A tyrosine at the end of a helix sits in the middle of this site, with a run of arginines on one side and a glycine-flanked phenylalanine on the other. It belongs to an MSMEG_0570 family protein from Actinomycetes, and the binder facing it is an antibody Fv.

Target sequence: MPEIVFRVRWPDASVQQCYSPSTVVEEFFVPGDSYPVAEFVDRSRTALNQASERVRRIYGFGCAQAAAQLADIEARAKSFEDGRVVVEGFER

Starting design: VH: QVQLVQSGAEVKKPGSSVKVSCKASGYTVSNAAVSWVRQAPGQGLEYLGIIDLEDDYTNYNEKFKGRVTITADKSTSTAYMELSSLRSEDTAVYYCARVEVDDDDDDDPIEVWGQGTMVTVSS VL: DVVMTQSPLSLPVTLGQPASISCRSSQSLLGFLGINFLYWFQQRPGQSPRRLIYEASNRASGVPDRFSGSGSGTDFTLKISRVEAEDVGVYYCMQSINDQKTFGQGTKLEIK

A model of the two together, with the target as the first chain:
């Protein structure tokens, strides 16, 4: 599966380029939509876990970069009690 | 169930290229990948790279830096590994291995190996 | 890169006795979802390799239950509870914590 980046804007207007090892992440977000921070984290976790599962089963690779991306998303989310994350789009 | 049959042994001169084929027979699924591993005489196993048969994405061992190319022809169920600029230390048995995942049943991917192809590089 | 070190490199065993092979990695293989990206392969004389164990402790299909894998992080063990004549061969561990798979040197199991 081709790697993909999903670009997001956090409640403080900062922008993050989020790595995914698979385009399956496109099934979890609508470009241009916003999500409550907690929901964005939950969707990101599900998407990155599913992307990493195929890489694990087919390639046998541990996807350290996907794990690091999820950890970074989770860490950033701790700075926000409220607000929404805008998923601006995907980059190939 | 699935079996992998590789092309026959080859003798090559230094500086030339070799292309080894790996044909799958029997029932196969598209959610699969083919990896290549080599074994020099009396030595251990060395990973060369992998091709994802769903989208042809490839990954290579950095040691082989532009010398290895892995391709697949889905119409013939055949994967290929080409190694260029051959040296005597490339003398080895080259194996293909196929991993399949069946969406229907479980988390245990099926892994099958070809019989190996001896490539001898000598002057 | 991740270096895989096996011990012993040569393992003579009496038929029916247990065997144990150690594999140590230069980096932790504990990755996503708590999975250890460590695999064991068997290569019988004159044959292609065969996967025995995936993700440190799961037996591949068709592998007898006398084979077991254990360990986490950097230290892993393959055990054969009772060695049989068909178990003669070379055993390799392999890591795939990232996209650069590397194998151990191999352990040659022989019947004495």
């Amino acid at each position: 599966m081709p790697e993909i980046v999903f670009r997001v804007r956090w409640p403080d207007a900062s922008v993050q380029q989020c790595y995914s090892p698979s385009t399956v992440v496109e099934e979890f977000f609508v470009p241009g939509d916003s999500y409550p921070v907690a929901e964005f984290v939950d969707r990101s976790r599900t998407a990155l876990n599913q992307a990493s599962e195929r890489v694990r089963r087919i390639y046998g690779f541990g996807c350290a970069q996907a794990a690091a991306q999820l950890a970074d998303i989770e860490a950033r989310a701790k700075s926000f009690e409220d607000g929404r994350v805008v998923v601006e789009g995907f980059e190939r | 169930q699935v079996q992998l049959v590789q092309s026959g042994a080859e003798v090559k001169k230094p500086g030339s290229s070799v292309k080894v084929s790996c044909k799958a027979s029997g029932y196969t699924v598209s959610n699969a990948a083919v990896s290549w591993v080599r074994q020099a005489p009396g030595q251990g196993l060395e990973y060369l790279g992998i091709i994802d048969l769903e989208d042809d994405y490839t990954n290579y061992n950095e040691k082989f830096k532009g010398r290895v190319t892995i391709t697949a022809d889905k119409s013939t169920s055949t994967a290929y590994m080409e190694l260029s600029s051959l040296r005597s230390e490339d003398t080895a048995v080259y194996y293909c291995a196929r991993v399949e995942v069946d969406d229907d049943d479980d988390d245990d991917p099926i892994e099958v190996w070809g019989q190996g192809t001896m490539v001898t590089v000598s002057s | 890169d991740v270096v895989m070190t096996q011990s012993p490199l040569s393992l003579p065993v009496t038929l029916g006795q247990p065997a144990s092979i150690s594999c140590r990695s230069s980096q932790s293989l504990l990755g996503f979802l708590g999975i250890n990206f460590l695999y064991w392969f068997q290569q019988r004389p004159g044959q292609s390799p065969r996967r025995l164990i995936y993700e440190a402790s799961n037996r591949a299909s068709g592998v007898p239950d006398r084979f077991s894998g254990s360990g986490s992080g950097t230290d892993f063990t393959l055990k054969i509870s009772r060695v049989e004549a068909e178990d003669v061969g070379v055993y390799y561990c392999m890591q795939s914590i990232n996209d650069q798979k590397t194998f151990g040197q191999g352990t040659k199991l022989e019947i004495k």

All structures here, and the direction of every change in binding, come from computation and have not been checked by experiment. Antibody residues are marked heavy or light and numbered sequentially along each chain; unmarked residues are the target's.

At the start, heavy I50, D52 and Y57 surround that tyrosine, Y59. The heavy chain also meets R54, R57 and I58, while the light chain covers R56 and the loop from G60 to G62.

## Heavy A33 in CDR-H1

What does heavy A33->L do? It brings a large predicted loss. The alanine only grazes I58, and the leucine mutant cannot be placed reliably on the target. A longer, branched side chain may not fit here.

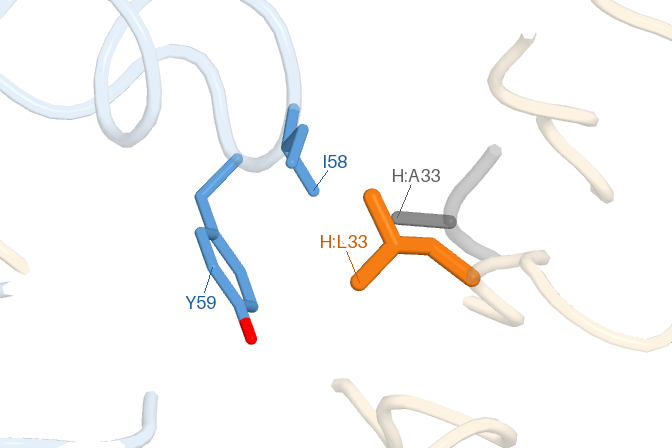
Heavy A33->L beside I58 and Y59, with the old side chain gray, the new one orange and target residues blue. Dashes in these pictures mark polar contacts in a single prediction; the text counts only contacts that most of the models share.

## Heavy D52 in CDR-H2

How does heavy D52->Y fare? It underperforms in silico. Aspartate forms a salt bridge with R54 and a hydrogen bond to Y59; tyrosine rests against Y59 and F61 but makes neither bond. The binder shifts, and heavy I50 and Y57 lose Y59, suggesting that the small acid helps align its neighbors.

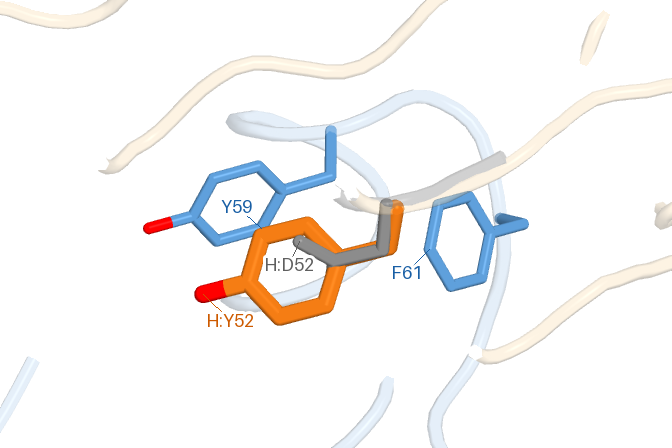
Heavy D52->Y with Y59 and F61, the old binder overlaid on the new pose.

## Light F37 in CDR-L1

What happens with light F37->E? The swap is predicted to be deleterious. Phenylalanine lies across R56, G60, F61 and G62, whereas glutamate yields no dependable model. Even with an arginine nearby, a charge seems a poor substitute for that broad ring.

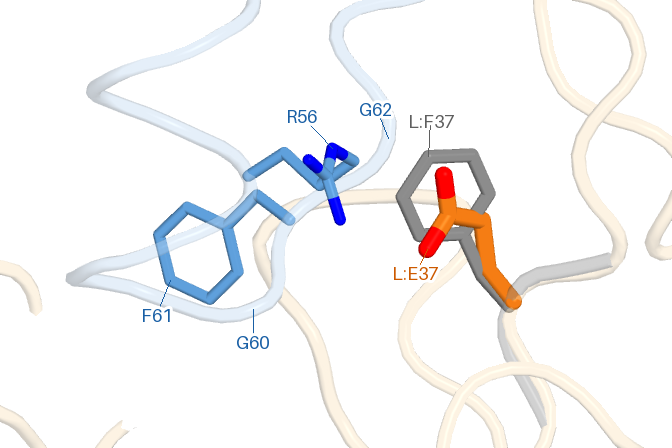
Light F37->E overlaid on the earlier pose, with R56, G60, F61 and G62.

## Light S96 in CDR-L3

Does light S96->A make a difference? It is predicted to be neutral. The hydrogen bond to the G60 backbone goes, but the main-chain bond to G62 stays, and alanine touches F61 as heavy N59 and light K101 lose it. The hydroxyl appears dispensable here, though the swap is not kept.

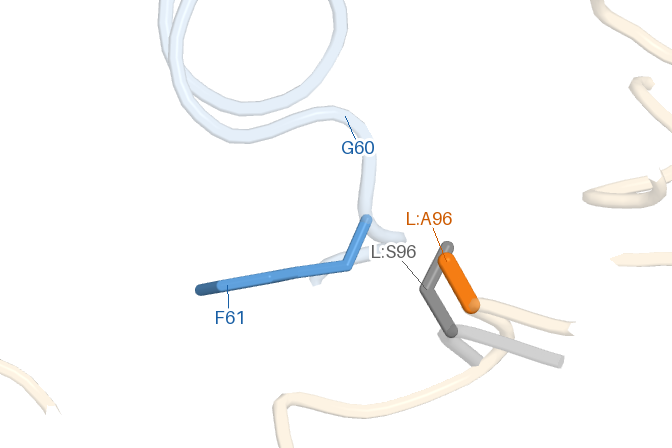
Light S96->A beside G60 and F61.

## Light E55 in CDR-L2

Where does the charge reversal light E55->R land? It comes out far behind in the prediction. Glutamate forms a salt bridge with R56, and the mutant has no trustworthy placement. Setting two positive charges face to face is the likely problem.

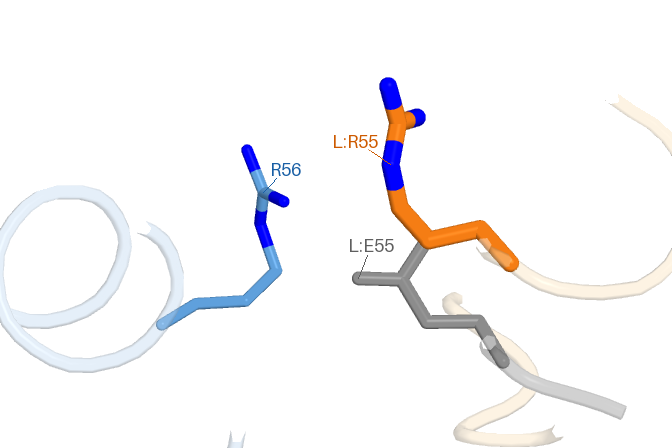
Light E55->R next to R56.

## Heavy D107 in CDR-H3

What comes of heavy D107->Q? The prediction hardly moves, and aspartate stays. Both acid and amide merely brush R57, so this charge seems to contribute little in the starting design.

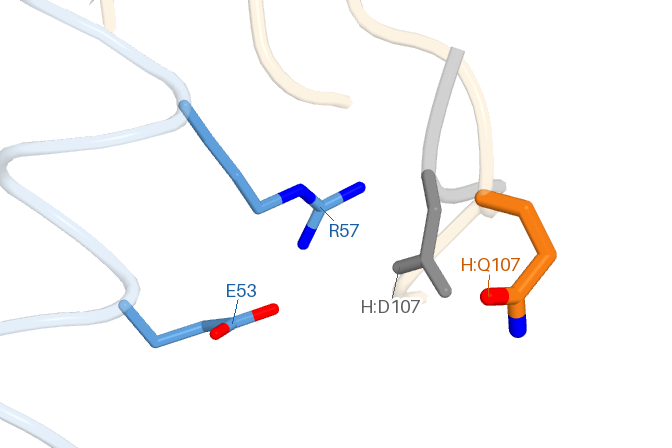
Heavy D107->Q with E53 and R57.

## Heavy D106 in CDR-H3

Is heavy D106->L a gain or a loss? It is a predicted loss. Leucine keeps the hydrogen bond from its backbone to R57 and adds contact with E53, while heavy D107 and light E55 gain salt bridges to R57. These contacts do not explain the result.

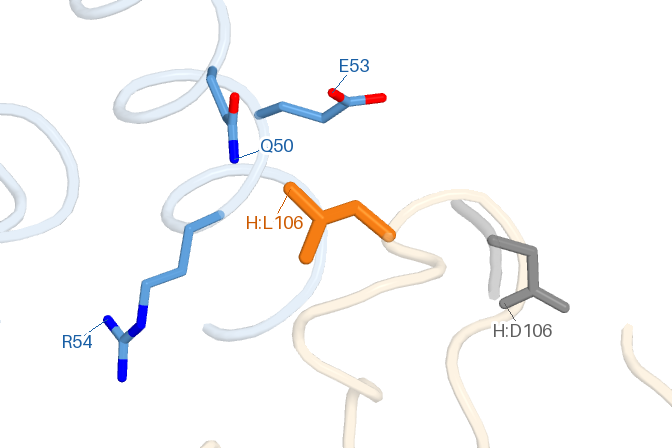
Heavy D106->L near Q50, E53 and R54, the old binder overlaid on the new pose.

## Light K101 in CDR-L3

How does light K101->V compare? It underperforms the best design so far in silico. Both side chains touch F61, but only lysine donates a hydrogen bond to the Y59 backbone. Valine is short and has no side-chain donor, which probably accounts for the difference.

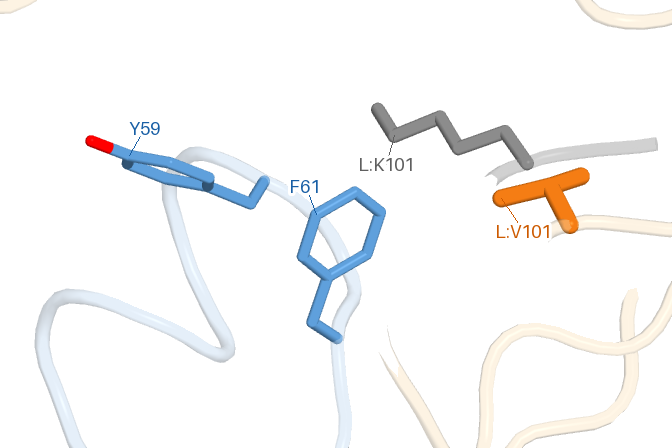
Light K101->V beside Y59 and F61.

## Heavy D108 in CDR-H3

What does heavy D108->G change? Very little in the prediction, and it is not carried forward. Aspartate has no consistent partner on the target and glycine only skims R57, as might be expected of a peripheral position.

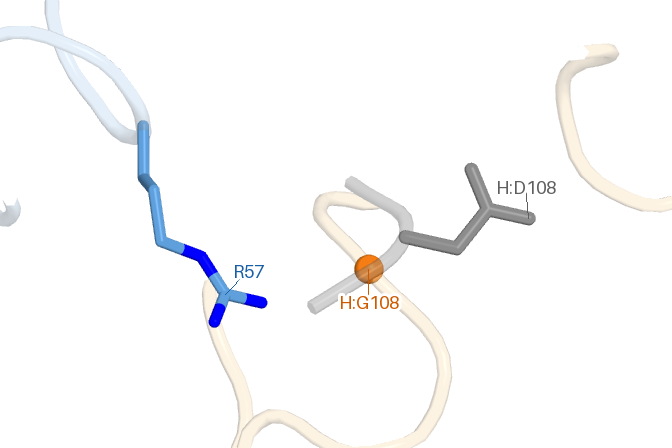
Heavy D108->G near R57.

## Heavy D55 in CDR-H2

What is the effect of heavy D55->W? The mutant comes out behind in the prediction. Aspartate touches just P2; tryptophan keeps that contact, reaches R54 and adds a main-chain hydrogen bond with M1. The extra contacts leave the loss unexplained, although the bulky ring may be awkward to accommodate.

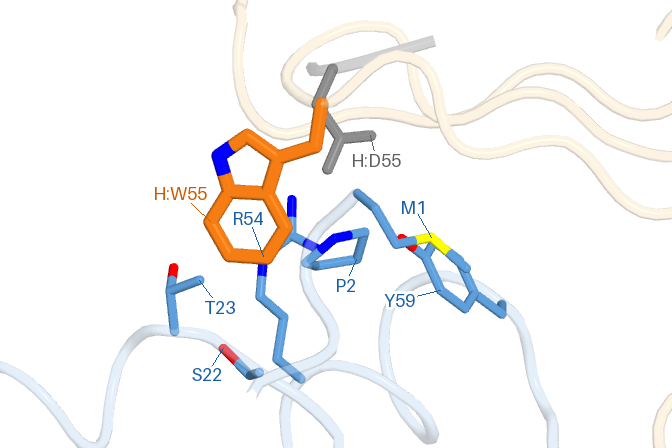
Heavy D55->W among M1, P2, S22, T23, R54 and Y59.

## Tyrosine at light E55

How does light E55->Y turn out? It is predicted to be deleterious. Tyrosine cannot replace the salt bridge to R56, and no reliable complex emerges. Both swaps here point to a need for the acid: removing the charge is costly in the model, and reversing it more so.

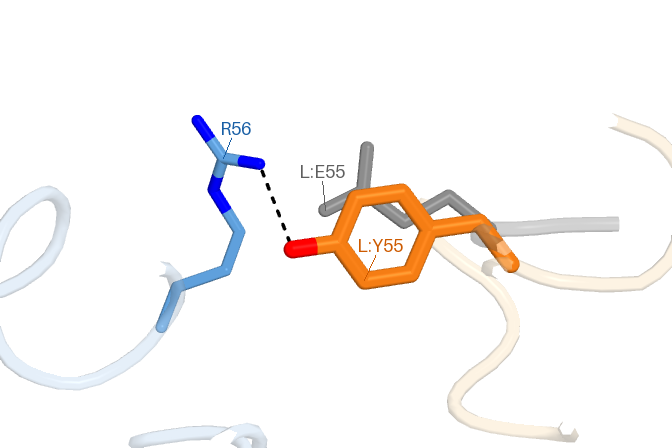
Light E55->Y next to R56.

## Isoleucine at heavy D55

And heavy D55->I? This one is neutral in silico and is set aside. Isoleucine leans on P2 just as aspartate does, and new contacts from heavy A33 to Y59 and heavy Y57 to P2 bring no net benefit. The aspartate's charge is apparently doing little.

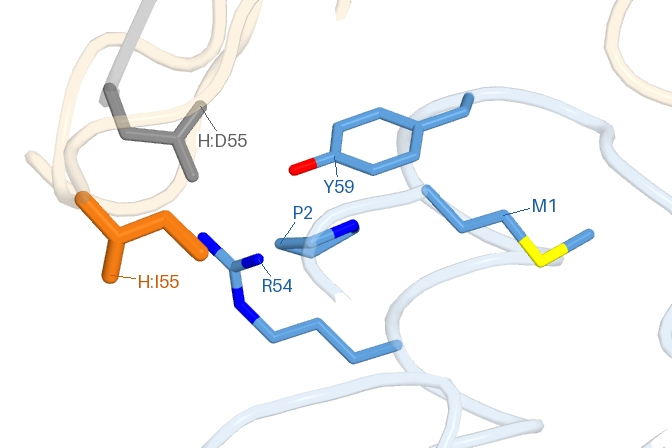
Heavy D55->I with M1, P2, R54 and Y59.

## Heavy I50 in CDR-H2

What follows from heavy I50->F? The result is a predicted loss. Isoleucine sits against Y59, while the mutant's binding geometry is uncertain. Aromatic rings can pair well, but there may be no room for another one here.

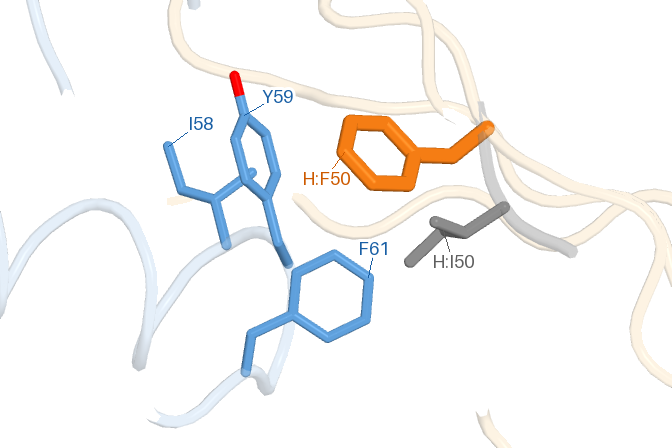
Heavy I50->F near I58, Y59 and F61.

## Glutamate at heavy D55

How does heavy D55->E fare? It brings a large predicted gain and replaces the starting design as the best design so far. Glutamate still touches P2, but also hydrogen bonds to S22, T23 and the T23 backbone. Nearby, heavy E54 meets R54, heavy A33 meets I58 and heavy Y57 bonds to the M1 backbone, while heavy N59 and light F32 give up some contacts.

T23 begins a helix, where free backbone NH groups often welcome a carboxylate. One extra methylene plausibly lets the acid reach them. That would fit the other swaps here, since aspartate is shorter and neither isoleucine nor tryptophan has a side chain that accepts such bonds.

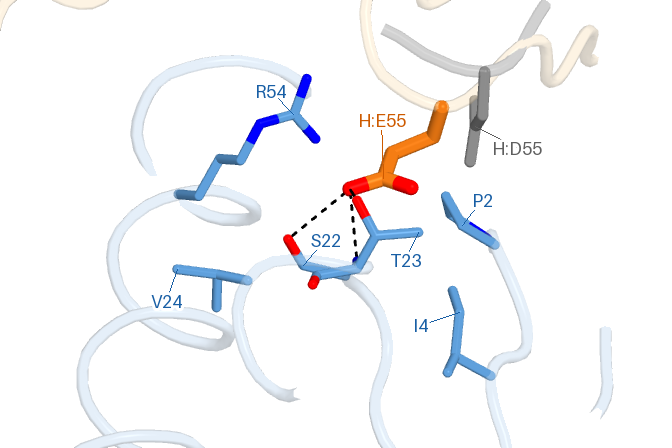
Heavy D55->E with P2, I4, S22, T23, V24 and R54, the old binder overlaid on the new pose.

## Histidine at light S96

With heavy E55 in place, what does light S96->H do? It falls far behind in the prediction. Serine now hydrogen bonds to the backbone of Y59 and G60; histidine bonds to that of I58 and Y59 and presses on Y59 and G60. Its bulk seems to disturb the wider interface. Heavy I50 loses Y59, heavy E55 trades its packing against S22 for a salt bridge with R54, and heavy E54 approaches the like-charged E27.

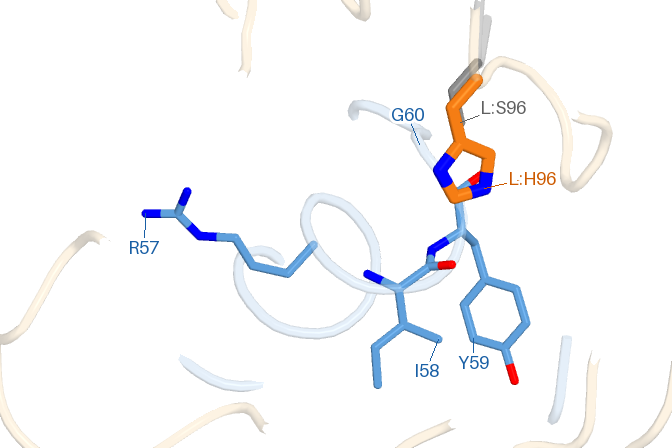
Light S96->H with R57, I58, Y59 and G60, the old binder overlaid on the new pose.

## Isoleucine at heavy A33

Where does heavy A33->I land? It underperforms in silico. Alanine touches I58 and isoleucine adds Y59, but heavy E54 loses R54 and light S96 loses its bond to the Y59 backbone. As with leucine, the likely lesson is that this position has little space.

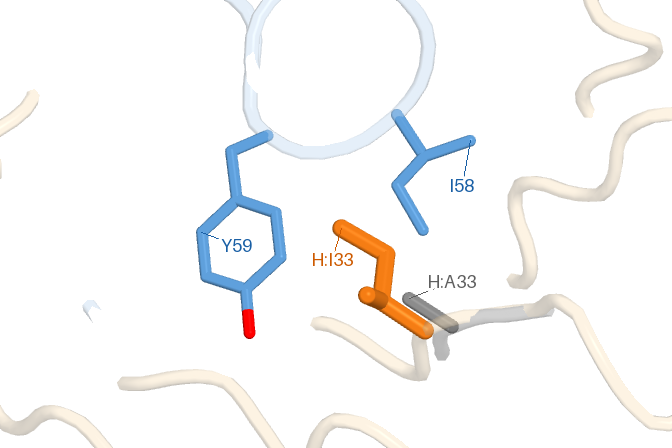
Heavy A33->I beside I58 and Y59.

## Heavy Y57 in CDR-H2

Does heavy Y57->W matter? It is predicted to be strongly deleterious. Either ring contacts M1, P2 and Y59 and hydrogen bonds to the M1 backbone. Farther away, light F32 loses G62 and light S96 loses its bond to Y59, but these changes do not readily explain so large a drop.

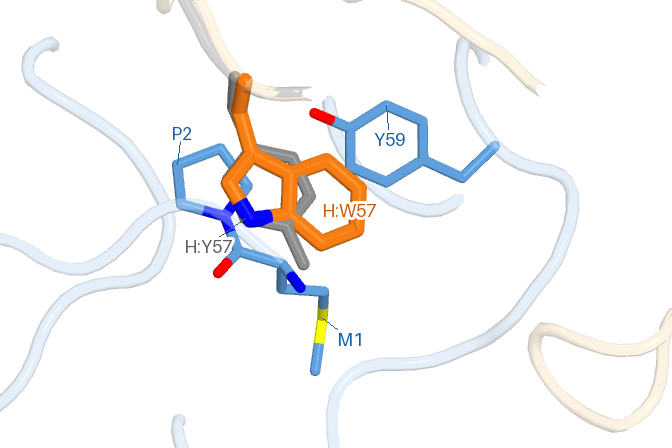
Heavy Y57->W with M1, P2 and Y59.

## Light D99 in CDR-L3

What happens with light D99->I? It outperforms the best design so far in silico and is kept. Aspartate touches only F61, while isoleucine nestles against both Y59 and F61. A nonpolar side chain probably suits these rings better than an acid, even though heavy A33 loses contact with I58.

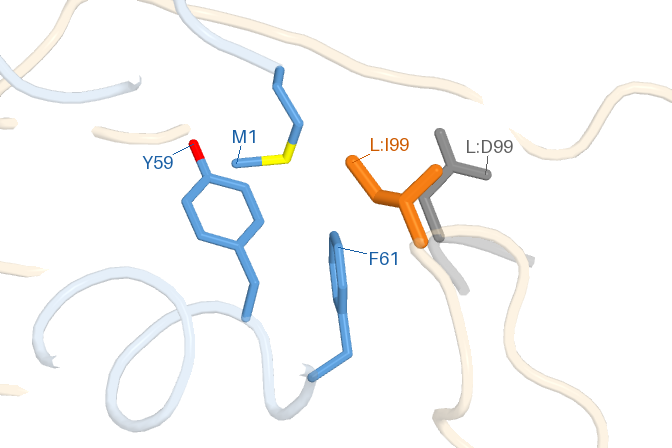
Light D99->I with M1, Y59 and F61.

## What this target wants

The best design overall carries heavy D55->E / light D99->I. It comes out far ahead of the start in the prediction, with a confidently modeled interface.

Final design: VH: QVQLVQSGAEVKKPGSSVKVSCKASGYTVSNAAVSWVRQAPGQGLEYLGIIDLEEDYTNYNEKFKGRVTITADKSTSTAYMELSSLRSEDTAVYYCARVEVDDDDDDDPIEVWGQGTMVTVSS VL: DVVMTQSPLSLPVTLGQPASISCRSSQSLLGFLGINFLYWFQQRPGQSPRRLIYEASNRASGVPDRFSGSGSGTDFTLKISRVEAEDVGVYYCMQSINIQKTFGQGTKLEIK

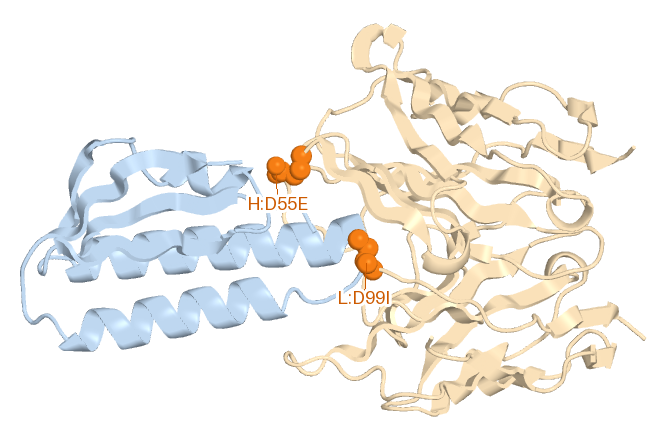
The final complex, with the target pale blue, the binder pale orange and side chains that differ from the start as orange spheres.

The predictions favor acids that reach a specific partner: heavy D52 for R54 and Y59, light E55 for R56, and the longer glutamate at heavy 55 for S22 and T23. They also favor keeping heavy D106, for unclear reasons, whereas heavy D107 and D108 each tolerate an uncharged replacement in the starting design.

Around Y59 and F61, they favor closely fitted nonpolar and aromatic side chains, namely heavy I50, heavy Y57, light F37 and light I99, along with a donor such as light K101 for the Y59 backbone. Heavy 33 and light 96 do best when small.

They disfavor a positive charge opposite R56 and extra bulk around I58 and Y59. Several larger side chains add contacts yet come out behind, so the right reach and chemistry appear to count for more in predicted binding than simply touching more of the target.